The target is a bacterial N-acetylglutamate synthase, or possibly one domain of it.

Target sequence: MKYHHKQFRAVQNTKNGETSTDTVFTYYQHGKILTGDYSGGQILKGHLIGLVDENGQIDMRYHQINTKGELMTGTCFSKPEIMPNGKIRLHEIWEWTSGDRSKGTSILEEL

The starting design is a helical minibinder of 84 residues: RLSEASSRRVRAALRELVRSVEGSPEYKSASASGKRKFAFVRDYLRDLAESRDLARLRYVFRIFRGLLPPSPGRDEIARILESN

Predicted starting complex, target first:
Amino acid sequence: MKYHHKQFRAVQNTKNGETSTDTVFTYYQHGKILTGDYSGGQILKGHLIGLVDENGQIDMRYHQINTKGELMTGTCFSKPEIMPNGKIRLHEIWEWTSGDRSKGTSILEEL
Amino acid sequence: RLSEASSRRVRAALRELVRSVEGSPEYKSASASGKRKFAFVRDYLRDLAESRDLARLRYVFRIFRGLLPPSPGRDEIARILESN
């Protein structure tokens, strides 16, 4: 799976998450190392780093500053699906490592 | 919403599945990242069964089924979630 220079939008998240349809991610990939930046909705600035496996699944860590000025951190496992139009959908399970430390799910889709 | 009885059955089946996985040669040779992913999915499925969140339990089980090798426990969870 190739993520380099691809953009994604959050299309679903559980209520305890901070992403929304206004949140846009830009991914960069060098070998198995993924990095990304995101913002929009409740997120002023976010950054992630992760490892991409042979099947395109991603084990990542993220940190972000929300519109309340809080620094939030978490972990995420992301699993890709190729949509009928050839674009990538990402199925994610995530856990806050700050705040209430709750878990959730989200879905991102390639722009 | 998952019934209390089905919640107990899912949690029992999950315990059997986890025992089978953690005792397998495949798990013992897995990377630290692979073991951590399994632990996350294990814990999240347990939490979702305890909170009786049927829709998200179905979704997470379906999406991450590939981390759960065939076993009587996995088959039982699938049967319970398909019958609801």
């Amino acid at each position: 799976m190739k993520y380099h220079h691809k953009q994604f939008r959050a299309v679903q998240n559980t209520k305890n998450g901070e992403t929304s349809t206004d949140t846009v991610f830009t991914y960069y990939q060098h070998g198995k190392i993924l990095t990304g930046d995101y913002s929009g909705g409740q997120i002023l600035k976010g950054h992630l780093i992760g490892l991409v496996d042979e099947n395109g699944q991603i084990d990542m860590r993220y940190h972000q500053i929300n519109t309340k000025g809080e620094l939030m951190t978490g972990t995420c496992f992301s699993k890709p699906e190729i949509m009928p139009n050839g674009k990538i959908r990402l199925h994610e399970i995530w856990e806050w490592t700050s705040g209430d430390r709750s878990k959730g799910t989200s879905i991102l889709e390639e722009l | 919403r998952l019934s209390e009885a089905s919640s107990r059955r899912v949690r029992a089946a999950l315990r059997e599945l986890v025992r089978s996985v953690e005792g397998s040669p495949e798990y013992k040779s897995a990377s630290a990242s692979g073991k951590r992913k399994f632990a996350f999915v294990r814990d999240y499925l347990r939490d979702l069964a305890e909170s009786r969140d049927l829709a998200r339990l179905r979704y997470v089980f379906r999406i991450f089924r590939g981390l759960l090798p065939p076993s009587p426990g996995r088959d039982e969870i699938a049967r319970i979630l398909e019958s609801n």

The site lies mostly on the target's β-strands, where hydrophobic Phe77 and Ile93 sit among polar and charged residues such as Asp59, His91, Lys103 and Thr105. The binder faces it with helices 3 and 4.

All structures here are computed, and each effect reflects a prediction about the interface rather than a measurement. Every mutation is in the binder, and each mutant is built from and compared with the working design, the best one so far.

## Mutant 1

Problem: Asp47, on helix 3, forms a salt bridge with target Lys103. What does Asp47Glu do?

Solution: It is predicted to bind better and becomes the working design. Glu47 keeps the salt bridge and also packs against the lysine, probably because its extra methylene gives it more reach.

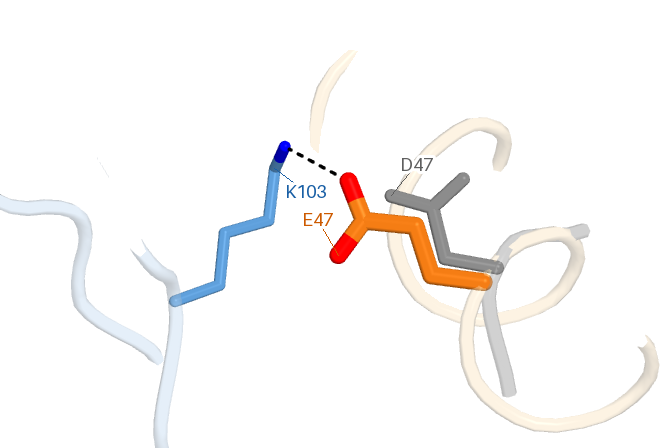
Asp47Glu beside target Lys103, with the old side chain in gray, the new one in orange and the target residue in blue. Each close-up shows one of several predicted models, with close polar atoms joined by dashes; the discussion ignores those that don't recur across predictions.

## Mutant 2

Problem: Arg36, on helix 3, forms a salt bridge with target Asp59 but lies near the like-charged target Arg61. Val60, on helix 4, grazes target Thr105. How does Arg36Ala+Val60Ala fare?

Solution: It ranks far worse, with no reliable placement on the target. Losing the salt bridge may outweigh any relief from repulsion, though Val60Ala could also be responsible.

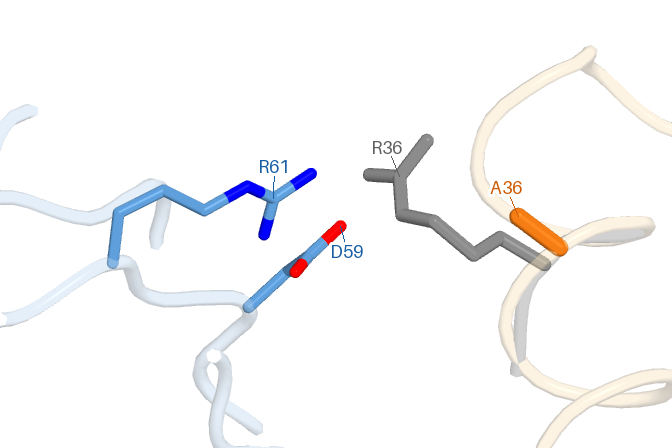
Arg36Ala, overlaid on the earlier design's pose, with target Asp59 and Arg61.

## Mutant 3

Problem: Tyr59, on helix 4, hydrogen-bonds to target His91 and rests against it and target Thr105. What follows from Tyr59Ser?

Solution: Predicted binding is far worse, and the binder's position becomes uncertain. Serine retains a hydroxyl but is probably too short to replace either the hydrogen bond or the ring's packing.

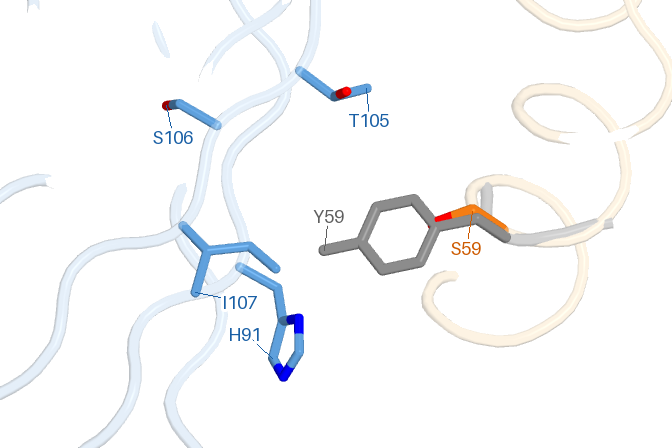
Tyr59Ser with target His91, Thr105, Ser106 and Ile107.

## Mutant 4

Problem: Phe40, on helix 3, lies against target Ile93, Trp94, Glu95 and Lys103. Where does Phe40Met rank?

Solution: It ranks about the same and is not kept. Met40 holds on to target Ile93 and Trp94, while binder Glu47 and Arg56 lose some packing. A flexible hydrophobic chain seems an adequate substitute for the ring.

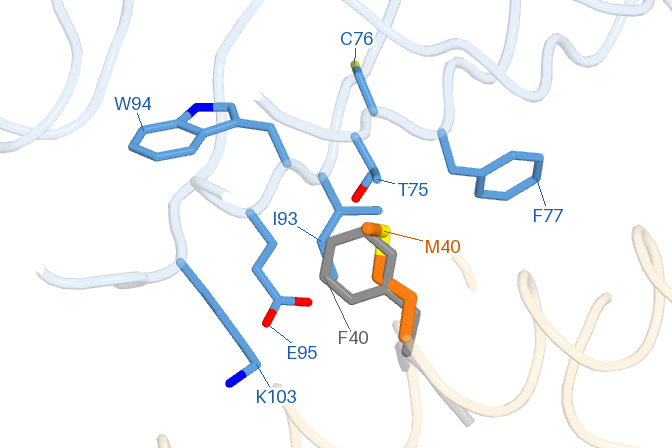
Phe40Met with target residues including Ile93, Trp94, Glu95 and Lys103.

## Mutant 5

Problem: Tyr44, on helix 3, covers target Ile93, Lys103, Gly104 and Thr105. What is the effect of Tyr44Thr?

Solution: It is computed to be strongly unfavorable. Thr44 only brushes target Ile93 and Lys103, and binder Arg56 and Tyr59 stop packing against target Thr105. Threonine is probably too small to span this patch, and new contacts from binder Phe40 and Val60 do not compensate.

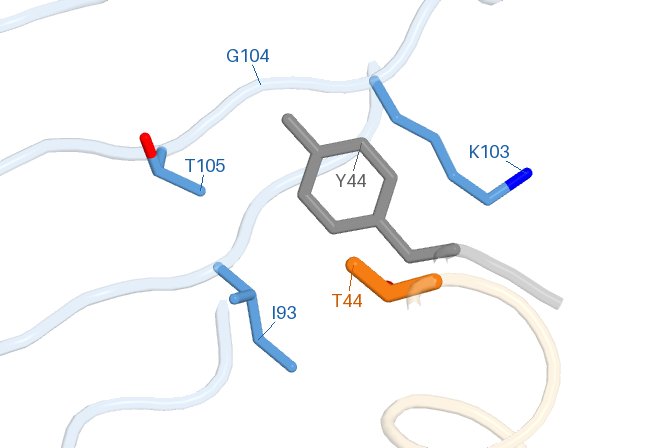
Tyr44Thr with target Ile93, Lys103, Gly104 and Thr105.

## Mutant 6

Problem: Ser33, on helix 3, hydrogen-bonds to target Asp59, as Tyr59 does to target His91. What happens with Ser33Ala+Tyr59Met?

Solution: The mutant ranks far worse and yields no trustworthy pose. Both mutations remove a hydrogen-bonding hydroxyl, so this pair alone cannot show which loss matters.

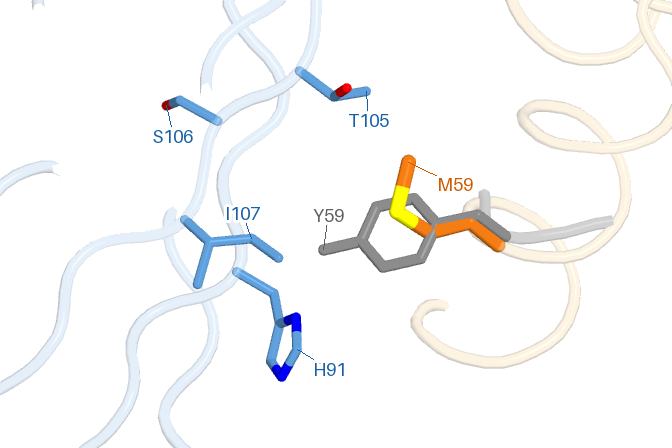
Tyr59Met in the double mutant, with target His91, Thr105, Ser106 and Ile107.

## Mutant 7

Problem: With binder Ser33 left in place, Tyr59Met replaces the ring lying against target His91 and Thr105. How does it do alone?

Solution: It is predicted to bind far worse, again without a dependable pose. This mutation suffices for a large loss, suggesting that a hydrophobic chain cannot stand in for the tyrosine. The effect of Ser33Ala remains unknown.

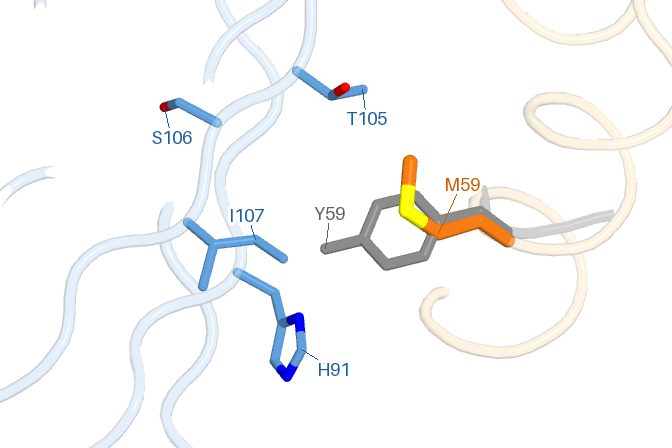
Tyr59Met with target His91, Thr105, Ser106 and Ile107.

## Mutant 8

Problem: Arg36 pairs with target Asp59, and Phe64, on helix 4, sits against target Phe77 and Ile93. What does Arg36Trp+Phe64Glu do?

Solution: The pair is computed to be highly unfavorable, and the binder cannot be placed with confidence. Tryptophan cannot form the salt bridge, and glutamate would bring a charge onto a hydrophobic patch. Either could explain the loss.

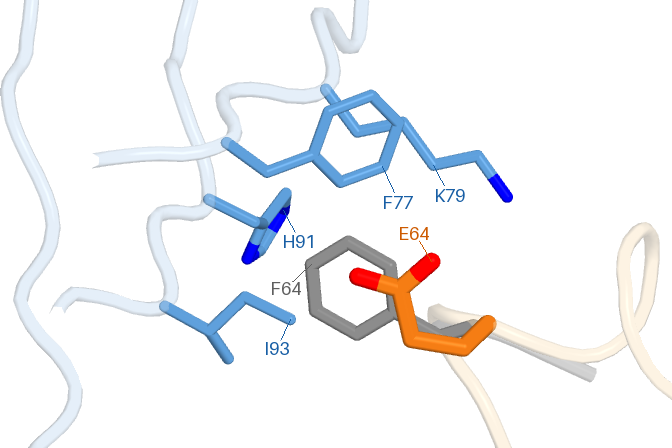
Phe64Glu, overlaid on the earlier design's pose, with target Phe77, Lys79, His91 and Ile93.

## Mutant 9

Problem: Tyr44 spans target Ile93 and the stretch from Lys103 to Thr105. How does Tyr44Val compare?

Solution: It ranks far worse. Val44 packs only against target Ile93, and binder Arg56 and Tyr59 again lose their packing with target Thr105. Valine and threonine are similar in size but differ in polarity, so their shared result points to the missing ring.

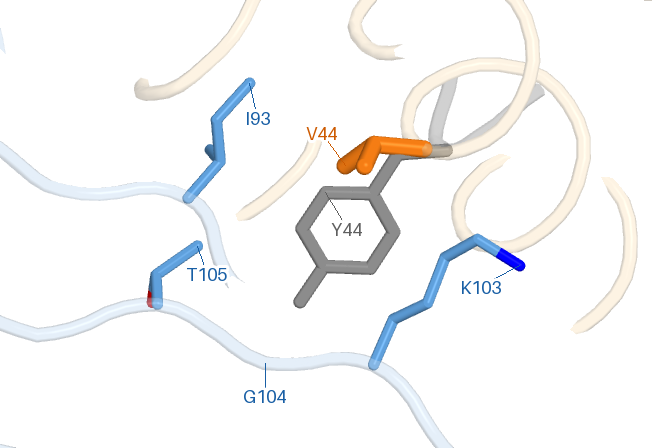
Tyr44Val with target Ile93, Lys103, Gly104 and Thr105.

## Mutant 10

Problem: Asp43, on helix 3, makes slight contact with target Lys103. Arg56, on helix 4, leans on target Thr105 and hydrogen-bonds to it. What comes of Asp43Lys+Arg56Gln?

Solution: This mutant is predicted to bind better, and both mutations are carried forward. Gln56 keeps the hydrogen bond and Lys43 remains peripheral, while binder Tyr44 and Glu47 lose some packing. These contacts do not explain the gain, and neither mutation can be credited alone.

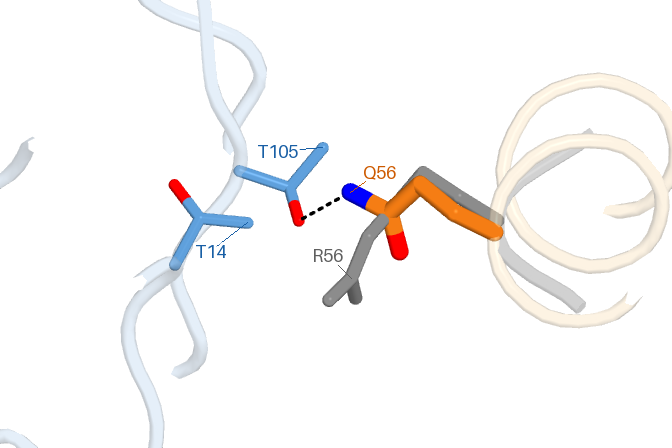
Arg56Gln with target Thr14 and Thr105.

## Mutant 11

Problem: Lys37, on helix 3, rests against target Asp59 and Phe77, while Lys43 just reaches target Lys103. Where does Lys37His+Lys43Gln rank?

Solution: It ranks about level with the working design, which stays as it is. Both new side chains reproduce the old contacts, suggesting that neither position needs a positive charge.

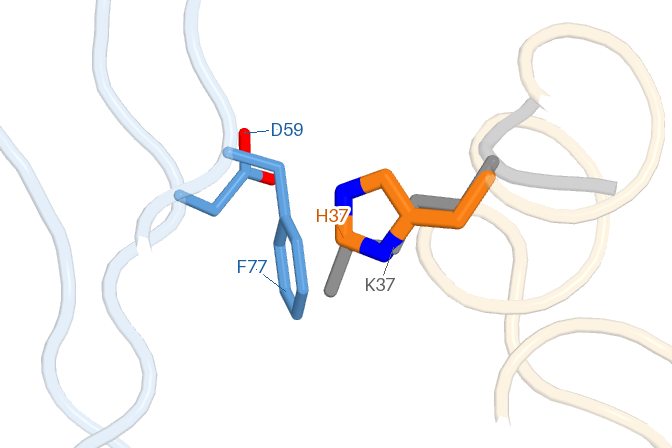
Lys37His with target Asp59 and Phe77.

## Mutant 12

Problem: Phe40 still contacts target Ile93, Trp94, Glu95 and Lys103. What is the effect of Phe40Leu?

Solution: The mutation is computed to be favorable and joins the working design. Leu40 keeps all of these contacts except the one with Trp94. Binder Glu47 regains its packing against target Lys103, though binder Lys37 loses target Asp59. The more compact leucine may let helix 3 sit better on the strands.

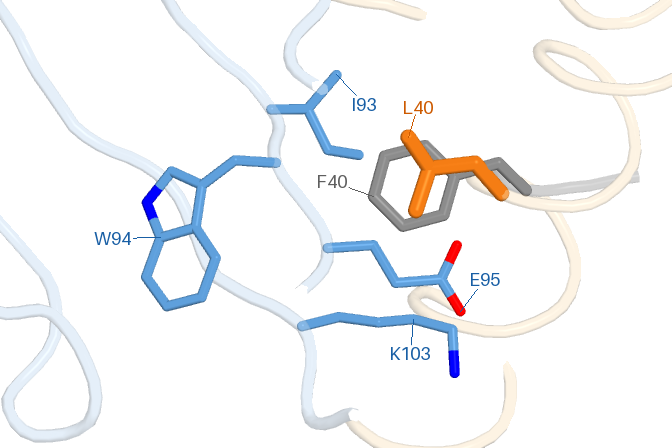
Phe40Leu with target Ile93, Trp94, Glu95 and Lys103.

## Mutant 13

Problem: Glu47 lies along target Lys103 and forms a salt bridge with it. What does Glu47Ile do?

Solution: Predicted binding is far worse. Ile47 hardly reaches the lysine, and binder Tyr59 loses its packing against target His91, although some contacts return elsewhere. The cause could be the lost charge or the poor fit of a branched hydrophobic residue at a polar spot.

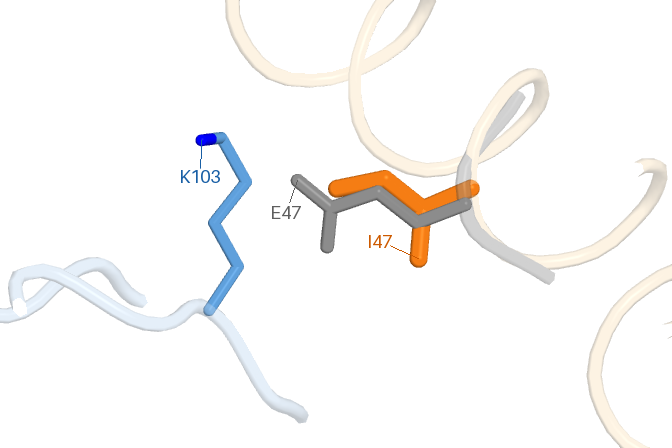
Glu47Ile with target Lys103.

## Mutant 14

Problem: Glu47Gln replaces the same salt-bridge partner of target Lys103 with a neutral amide. How does it fare?

Solution: The ranking is essentially unchanged, and Glu47 stays. Gln47 makes only glancing contact with the lysine, so the salt bridge appears dispensable. Isoleucine's penalty more likely comes from its shape or lack of polarity.

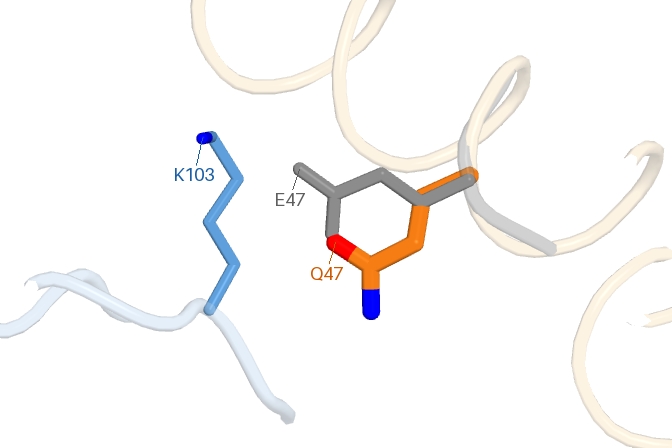
Glu47Gln with target Lys103.

## Mutant 15

Problem: Tyr59 sets its ring against target His91 and Thr105 and hydrogen-bonds to the histidine. What follows from Tyr59Phe?

Solution: It is predicted to bind far worse, with no convincing pose. Only the hydroxyl is removed, which suggests that its hydrogen bond is central. Taken with the serine and methionine mutants, this implies that the position needs both a hydroxyl and a ring to hold it in place.

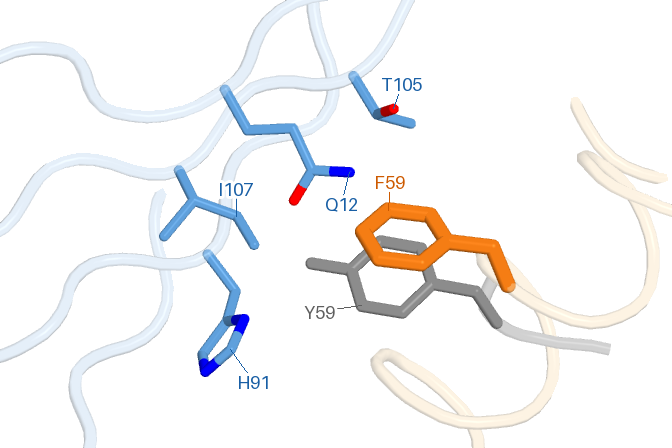
Tyr59Phe with target Gln12, His91, Thr105 and Ile107.

## Mutant 16

Problem: Lys37 now packs only against target Phe77. What happens with Lys37Met?

Solution: It is computed to be roughly neutral and is not adopted. Met37 touches the same ring, presumably because methionine offers a nonpolar surface much like lysine's hydrocarbon stem.

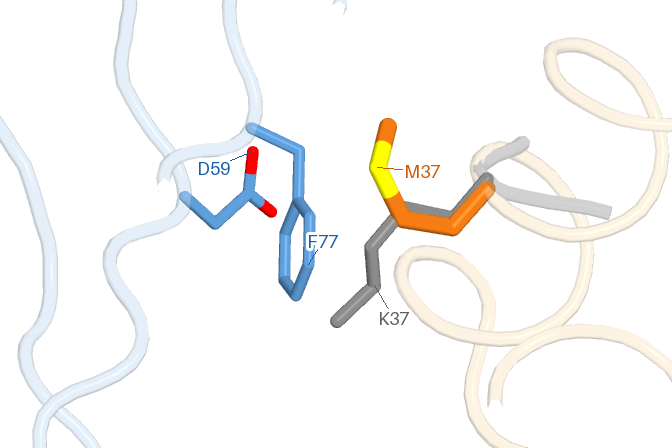
Lys37Met with target Asp59 and Phe77.

## Mutant 17

Problem: Leu40 contacts target Ile93, Glu95 and Lys103, and Leu67, on helix 4, rests on target Phe77. How does Leu40Met+Leu67Gln compare?

Solution: It ranks about the same, so neither mutation is kept. Met40 retains only target Ile93, while Gln67 keeps target Phe77 and adds a hydrogen bond to target Lys79. A loss at one position may offset a gain at the other, but the pair does not separate them.

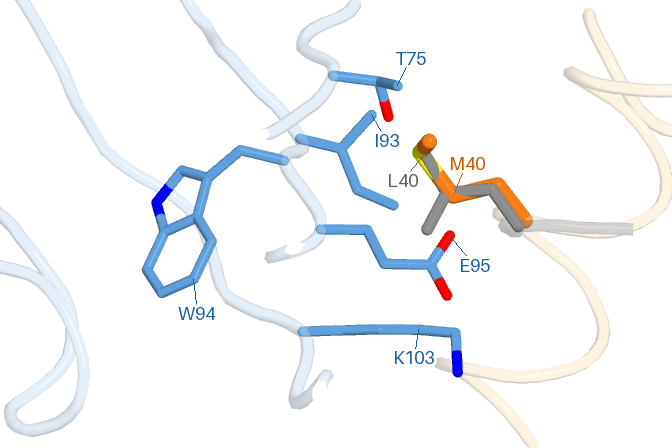
Leu40Met with target Thr75, Ile93, Trp94, Glu95 and Lys103.

## What the predictions favor

The best design is mutant 12, which carries Phe40Leu+Asp43Lys+Asp47Glu+Arg56Gln. It ranks far better than the start, and its interface is predicted with confidence.

Final sequence: RLSEASSRRVRAALRELVRSVEGSPEYKSASASGKRKFALVRKYLRELAESRDLAQLRYVFRIFRGLLPPSPGRDEIARILESN

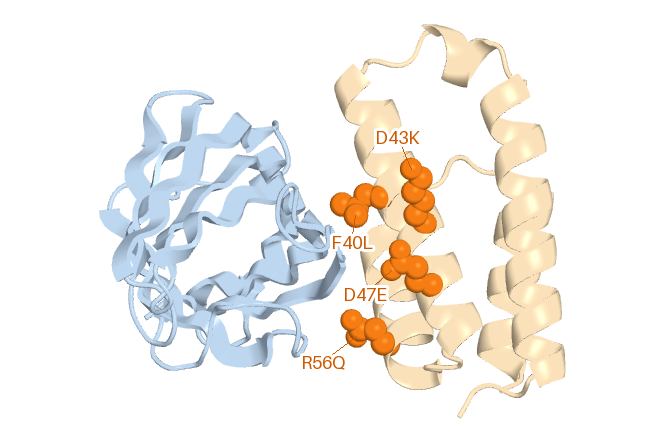
The final complex, with the target in pale blue, the binder in pale orange and the side chains that differ from the start as orange spheres.

The predictions favor a binder anchored by two tyrosines. Tyr59 offers a ring and a hydroxyl to target His91, and serine, methionine and even phenylalanine rank far worse. Tyr44 covers target Ile93, Lys103 and Gly104, and small branched replacements are best avoided.

Binder position 40 suits a hydrophobic side chain against target Ile93, with leucine preferred to phenylalanine. Position 47 favors a long polar residue beside target Lys103, either glutamate or glutamine. Aspartate ranks below glutamate there, and isoleucine far below. Lys43 and Gln56 are favored as a pair, while position 37 tolerates several side chains that reach target Phe77.

The predictions also support keeping binder Arg36 opposite target Asp59, and binder Phe64 on the hydrophobic patch of target Phe77 and Ile93. That evidence is less certain, because it comes only from double mutants.